The target is the DNA translocase FtsK from Pseudomonas aeruginosa.

Target sequence: MHDGITATLHIPRANGPGDDPLLKEAIRFVRETRRASISAIQRKLKIGYNRAARLVEEMELLNIVGPMKGDGSREVLS

Starting nanobody, numbered sequentially along the chain: EVQLVESGGGLVQPGGSLRLSCAASDYTSSIYNMGWYRQAPGKGREFVAAIGRGGISTYADSVKGRFTISRDNSKNTVYLQMNSLRAEDTAVYYCAAARKGRSRRPYWGQGTQVTVSS

Structure prediction before any mutation:
Amino acid sequence: MHDGITATLHIPRANGPGDDPLLKEAIRFVRETRRASISAIQRKLKIGYNRAARLVEEMELLNIVGPMKGDGSREVLS
Amino acid sequence: EVQLVESGGGLVQPGGSLRLSCAASDYTSSIYNMGWYRQAPGKGREFVAAIGRGGISTYADSVKGRFTISRDNSKNTVYLQMNSLRAEDTAVYYCAAARKGRSRRPYWGQGTQVTVSS
């Protein structure tokens, strides 16, 4: 398995008419690990900051995570 | 500005079913997520279900297996199929929609009453 090579070369594009194709994986990760930070999602999905931030925002709108607190953290609302 | 119009509420016996609809005006390509919240008398507004543009959906634990959210993007409409209704589902149901972009404030409908009478 070549996670780094595969993830780098075959990461699906975020800009489509539907949901980000990584959204399901991001939700699964957040629910399983209870970690909702942008950096944790960046490392798991091997994506840039802006895309990870948008996934977190989508999860907030889907009620997977709560709003960002003053310290930058978010509750996982499973 | 998006306007949301809910319909389909009413009085139903326990164990019955209702289907709520919420039609959004204008800006179909800018509507990102849609969902349903409910508020019983004397209680805070509680999340029921939400759905993304591509159909990824989420549910409150209290309604999983009984309620199904769906959307028809060609009609700018979200539906909530409510089965196996119970007295505790009695509430005003509000449709919510979020626009794509930096605006984080959802648009809300005026609500539709669902009453489950035992």
């Amino acid at each position: 398995m070549h996670d780094g090579i595969t993830a780098t070369l075959h990461i699906p594009r975020a800009n489509g008419p539907g949901d980000d194709p990584l959204l399901k994986e991001a939700i699964r990760f957040v629910r399983e690990t209870r970690r909702a930070s942008i950096s944790a999602i960046q490392r798991k999905l091997k994506i840039g900051y802006n895309r990870a931030a948008r996934l977190v925002e989508e999860m907030e709108l889907l009620n997977i995570v709560g709003p960002m607190k003053g310290d930058g953290s978010r509750e996982v609302l499973s | 500005e998006v306007q949301l119009v809910e319909s389909g509420g009413g009085l139903v016996q326990p164990g019955g079913s209702l289907r709520l609809s919420c039609a959004a005006s204008d800006y179909t390509s800018s509507i990102y997520n849609m969902g349903w919240y409910r508020q019983a008398p004397g209680k805070g507004r509680e999340f029921v279900a939400a759905i993304g543009r591509g159909g990824i959906s989420t549910y409150a634990d209290s309604v999983k297996g009984r309620f199904t959210i769906s959307r028809d993007n060609s009609k700018n409409t979200v539906y909530l199929q409510m089965n196996s209704l119970r007295a505790e589902d009695t509430a005003v149901y509000y449709c919510a929609a979020a626009r794509k972009g930096r605006s984080r404030r959802p648009y809300w409908g005026q609500g539709t009453q669902v009453t489950v009478s035992s």

All structures and outcomes here come from computation, not from experiment.

## Step 1: S103P

What does S103P do in the nanobody's CDR3? Predicted affinity stays about the same. Ser103 has no steady contact, while proline rests against the target's Glu57 and Leu61. The extra packing brings no clear benefit, and the starting design remains the baseline.

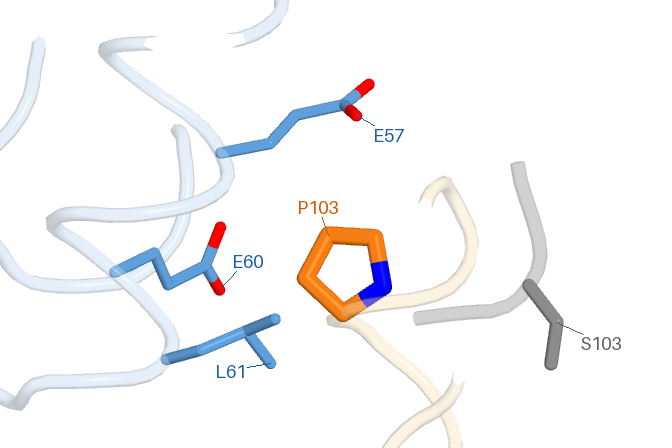
S103P near target Glu57, Glu60 and Leu61, with the old binder overlaid on the new pose, the old side chain gray, the new one orange and target residues blue. The close-ups each come from a single predicted structure, whose polar contacts are dashed; some don't hold up in repeat predictions, and the text doesn't count them.

## Step 2: Y32W/N33D/I51Q/T58I

How does the binder take Y32W/N33D in CDR1 together with I51Q/T58I in CDR2? Predicted affinity decreases, and the set is dropped. No reliable binding arrangement emerges. In the baseline, Asn33 packs against target Leu61, and Thr58 meets Ile64 and hydrogen-bonds to the Leu62 backbone; Tyr32 and Ile51 make little contact. Losing the threonine hydroxyl or adding a negative charge beside an acidic helix could hurt, but neither is tested alone.

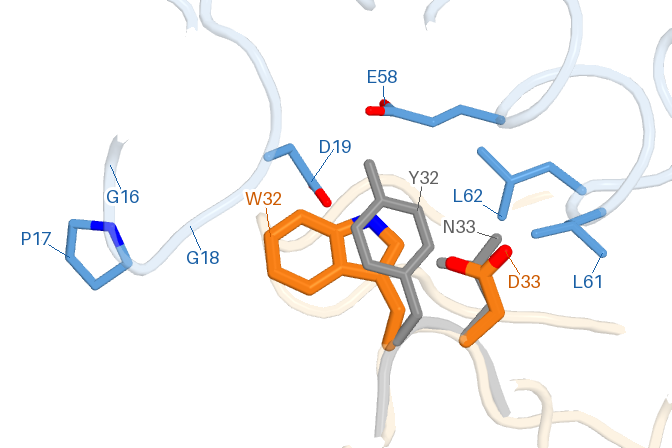
N33D and Y32W overlaid on the earlier pose, near target Gly16 to Asp19, Glu58, Leu61 and Leu62.

## Step 3: N33P

What happens with N33P in CDR1? There is no appreciable change in predicted affinity. Proline lies against target Glu58, whereas asparagine lay against Leu61, and binder Arg53 picks up Gly18. This looks like an even trade, and the baseline stands.

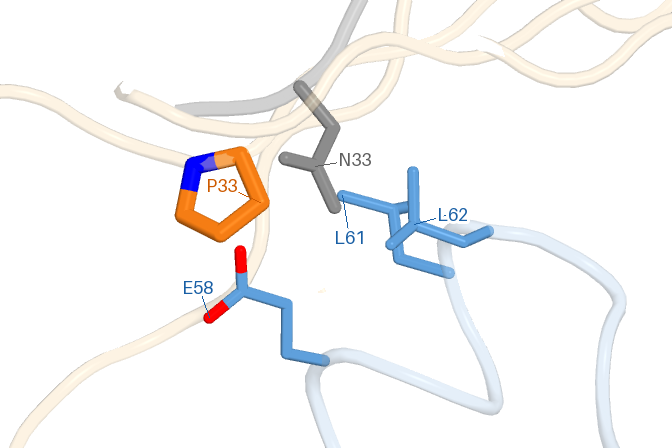
N33P beside target Glu58, Leu61 and Leu62.

## Step 4: I56Q

What follows from I56Q in CDR2? The substitution decreases predicted affinity and is discarded. Ile56 nestles against the target's Asp19, Leu23 and Lys24, with a backbone hydrogen bond to Asp19. With glutamine, the complex cannot be modelled with confidence. A flexible polar side chain is probably a poor partner for leucine and the hydrocarbon stem of lysine.

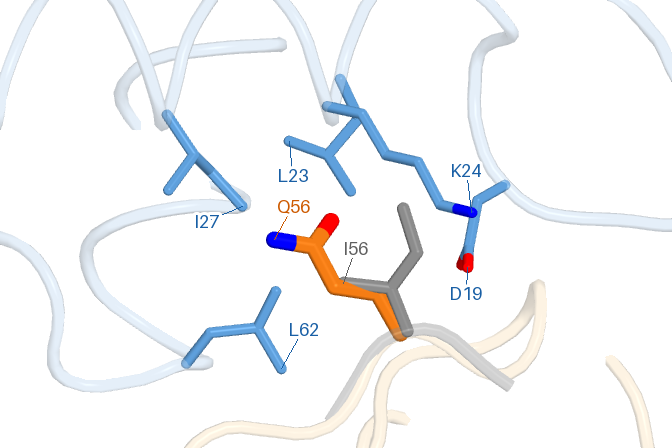
I56Q overlaid on the earlier pose, near target Asp19, Leu23, Lys24, Ile27 and Leu62.

## Step 5: G101Y

How does an aromatic ring fare in CDR3, with G101Y? Predicted affinity holds level. Gly101 only grazes target Glu57, and tyrosine finds no lasting partner, although binder Thr58 gains packing with Leu62. The added bulk seems to go unused, so the baseline is unchanged.

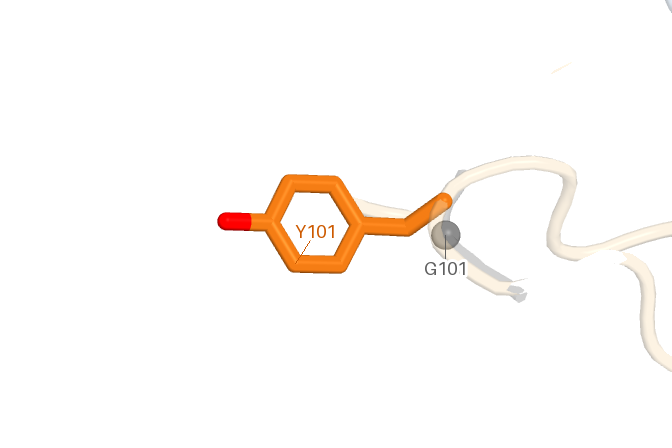
G101Y, with no target residue close enough to be drawn.

## Step 6: R53Y

And tyrosine in CDR2, with R53Y? Here predicted affinity decreases, so arginine stays. Arg53 hydrogen-bonds through its backbone to target Asp19, and the variant yields no dependable pose. Tyrosine retains those backbone atoms, so the contact does not explain the loss. Its rigid ring may fit poorly beside the target's loop.

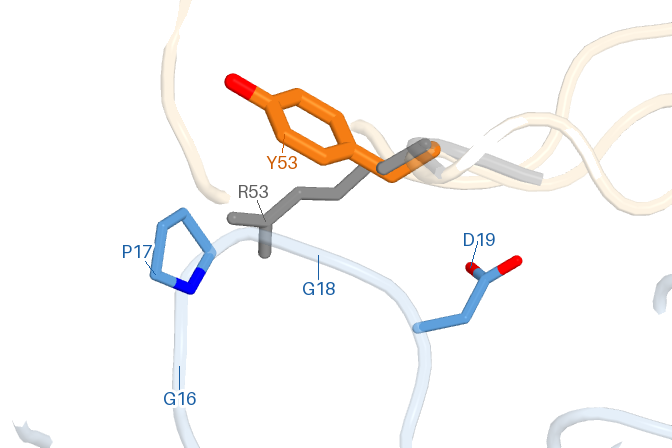
R53Y near target Gly16, Pro17, Gly18 and Asp19.

## Step 7: N33P/G52S/K100R/S103P

What comes of changing all three CDRs with N33P/G52S/K100R/S103P? Predicted affinity increases greatly, and this becomes the baseline.

Pro33 packs against both Glu58 and Leu61 of the target. Where Gly52 only brushed Asp19 and Leu62, serine hydrogen-bonds to the first and packs against the second. Lys100 had no steady partner, but Arg100 forms a salt bridge with target Glu57 and lies against Arg54, despite their like charges. Pro103 makes no steady contact. Binder Ile56 gives up Asp19 and reaches Ile27.

Each proline was neutral alone, which points toward Ser52, Arg100 or cooperation among the substitutions. No single one can take the credit.

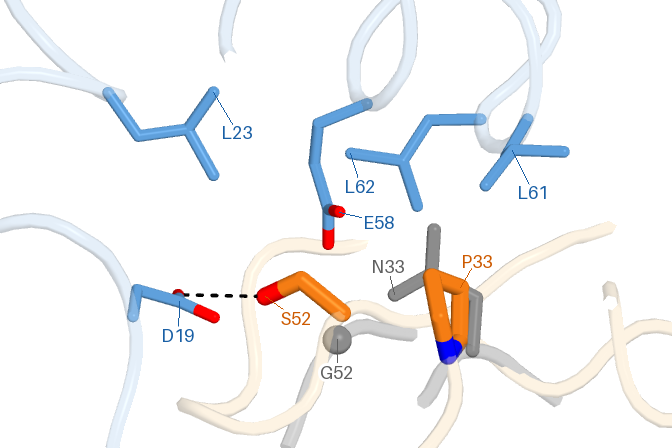
N33P and G52S near target Asp19, Leu23, Glu58, Leu61 and Leu62.

## Step 8: R99A

What is the effect of trimming a CDR3 side chain with R99A? Predicted affinity is essentially unchanged. Arg99 only skims target Leu61, and alanine has no steady contact. Elsewhere, binder Phe47 and Thr58 gain packing with Leu62, while Ile56 loses Ile27. The arginine appears dispensable, but the baseline keeps it.

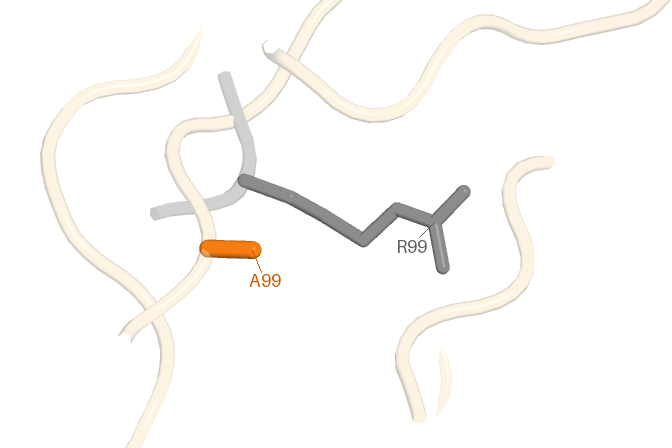
R99A, with no target residue near enough to be shown.

## Step 9: R104G

What about R104G, further along CDR3? An increase in predicted affinity makes this the new baseline. Arg104 formed salt bridges with target Glu57 and Glu60, and glycine replaces them with a backbone hydrogen bond to Glu60. Binder Phe47 now packs against Leu62, Ala50 against Leu61 and Pro103 against Glu57, while Thr58 loses Ile64 and Arg100 stops packing on Glu57. Exposed salt bridges often contribute little because they compete with water, and glycine may let the loop settle more comfortably.

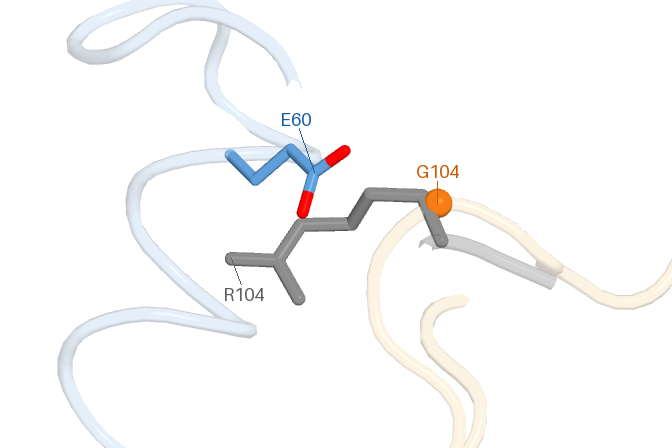
R104G near target Glu60, with the old binder overlaid on the new pose.

## Step 10: Y32G

How does the design respond to Y32G in CDR1? Predicted affinity increases, and the substitution joins the baseline. Tyr32 had no steady contact, and glycine hardly reaches target Glu58. The larger changes are in CDR3. Arg100 no longer presses against the like-charged target Arg54, but bonds to it through its own backbone and hydrogen-bonds to the backbones of Gly16 and Gly18. Binder Gly101 loses a backbone bond to Glu57. The benefit is probably indirect, with removal of the ring letting the neighboring loop rearrange.

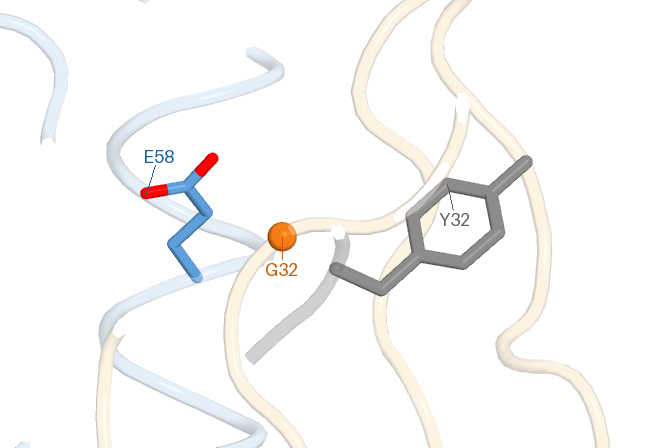
Y32G near target Glu58.

## Step 11: G35L/S52D/G54L/P103L

Where does G35L/S52D/G54L/P103L, spread over the three CDRs, lead? Predicted affinity decreases sharply, and the baseline is retained. The binder shifts on the target. Asp52 loses serine's hydrogen bond to target Asp19 and sits near the like-charged Glu58. Leu54 packs against Asp19 in place of glycine's backbone bond. Leu103 loses proline's packing on Asn50, Ala53 and Arg54, while Leu35, like glycine, scarcely meets Leu61.

Binder Arg100 gains a salt bridge with Glu58, but Phe47 and Ala50 lose packing on the target's leucines. Charge repulsion and the disrupted bonds to Asp19 are plausible causes, though the substitutions cannot be judged separately.

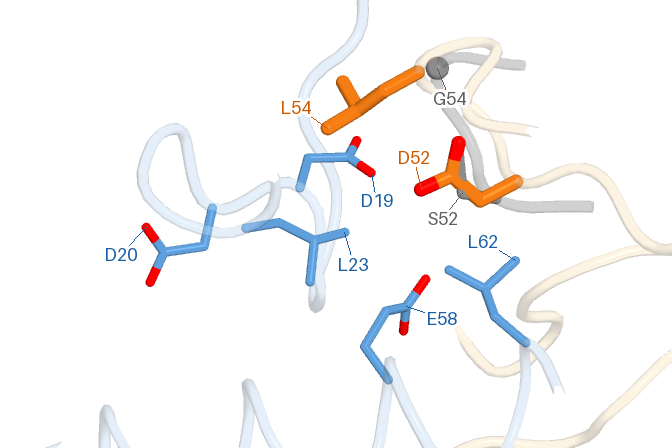
S52D and G54L near target Asp19, Asp20, Leu23, Glu58 and Leu62.

## Step 12: G104P

What does G104P do to CDR3? It decreases predicted affinity, so glycine stays. In the current baseline, the Gly104 backbone hydrogen-bonds to target Glu57. Proline, which has no backbone NH to donate, only packs there. Binder Arg100 and Gly101 also lose their backbone bonds to Arg54, and Ala98 loses Leu61. Since glycine outperforms both arginine and proline, this position seems to favor a small, flexible residue.

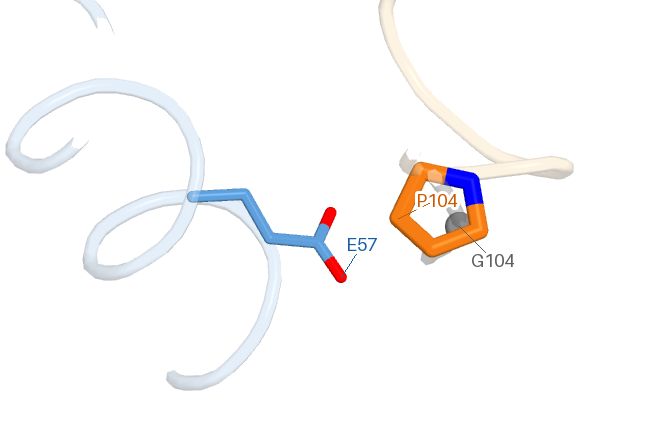
G104P beside target Glu57.

## Step 13: R53G

How much changes in CDR2 with R53G? Predicted affinity barely moves, and the baseline stays. Glycine loses arginine's hydrogen bond to the target's Pro17 backbone and its packing on Gly18, but keeps the backbone bond to Asp19. Binder Arg100 gains a salt bridge with Glu58, which may compensate. The earlier tyrosine result may therefore reflect an awkward ring more than a missing arginine, although it came from a different baseline.

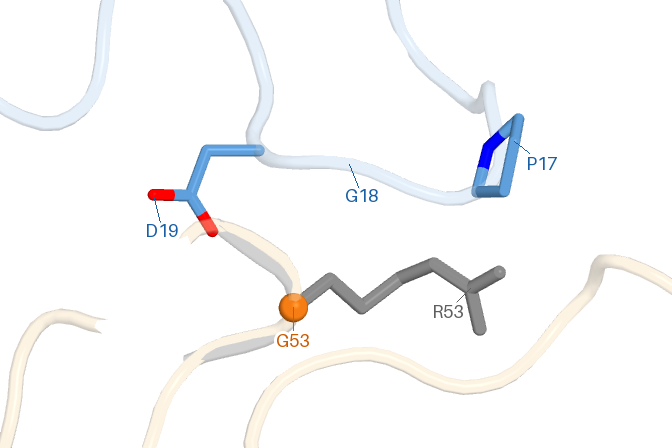
R53G near target Pro17, Gly18 and Asp19.

## Step 14: I51V

Does I51V in CDR2 make a difference? Predicted affinity remains much the same. Both side chains make only glancing contact with target Leu62, so one carbon fewer apparently matters little. The baseline keeps isoleucine.

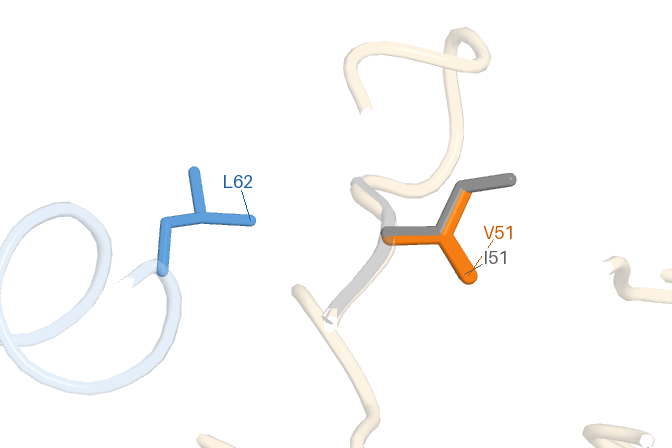
I51V near target Leu62.

## Step 15: P103N

How does a polar side chain do in CDR3, with P103N? The result is comparable predicted affinity, and proline stays. Pro103 packs against target Asn50, Ala53 and Arg54. Asparagine instead hydrogen-bonds to the Asn50 backbone and to Glu57, which it also packs against, while binder Gly101 loses its bond to Arg54. Packing and polar contacts seem to serve about equally here.

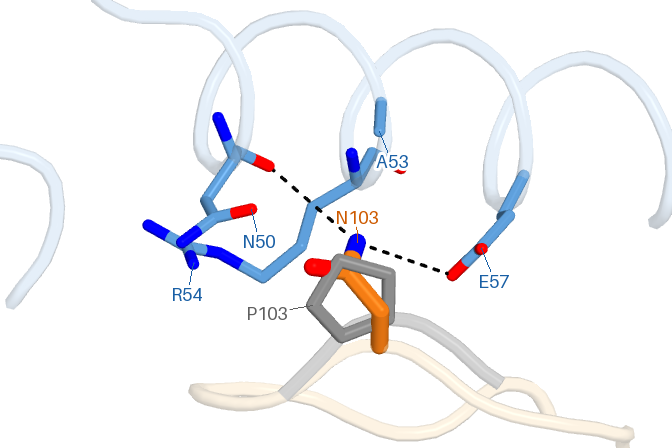
P103N near target Asn50, Ala53, Arg54 and Glu57.

## Step 16: G101R

What does G101R bring to CDR3? Predicted affinity shows no real change, and the substitution is not adopted. Arginine keeps glycine's backbone hydrogen bond to target Arg54 and adds no contact. As with tyrosine earlier, the side chain seems to contribute little.

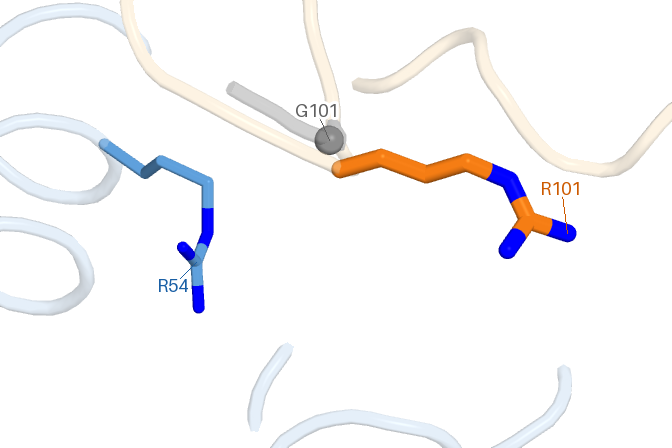
G101R near target Arg54.

## The final design and what the target favors

The best design overall is the baseline from step 10, carrying Y32G/N33P/G52S/K100R/S103P/R104G. Its predicted affinity is far higher than that of the starting nanobody, and its interface is modelled with confidence.

Final nanobody: EVQLVESGGGLVQPGGSLRLSCAASDYTSSIGPMGWYRQAPGKGREFVAAISRGGISTYADSVKGRFTISRDNSKNTVYLQMNSLRAEDTAVYYCAAARRGRPGRPYWGQGTQVTVSS

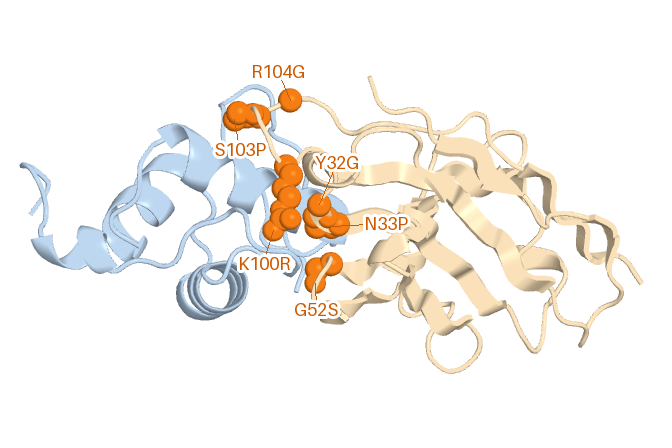
The final complex, with the target pale blue, the binder pale orange and the side chains that differ from the start as orange spheres.

The predictions favor nonpolar cover for the target's Leu61 and Leu62, supplied by binder Pro33, Phe47, Ala50 and Ala98, with Thr58 hydrogen-bonding to the Leu62 backbone. They also favor a hydrophobic side chain at binder position 56, against target Leu23, Lys24 and Ile27.

The target's loop from Gly16 to Asp19 is met with hydrogen bonds. The favored arrangement has a small, uncharged hydroxyl at binder position 52 and the backbone of positions 53 and 54 holding Asp19, while Arg100 reaches Gly16 and Gly18. Target Arg54 and Glu57 are engaged through the CDR3 backbone at positions 100, 101 and 104. Glycine is preferred at 104, and also at 32, where it probably makes room. Binder positions 51, 99, 101 and 103 tolerate the single substitutions tried.

The predictions argue against glutamine at binder position 56, tyrosine at 53, and proline or arginine at 104. Less firmly, because they appear only in combinations, they discourage acidic residues at 33 and 52, near the target's own negative charges, and leucine at 54, where the backbone needs to stay within reach of target Asp19.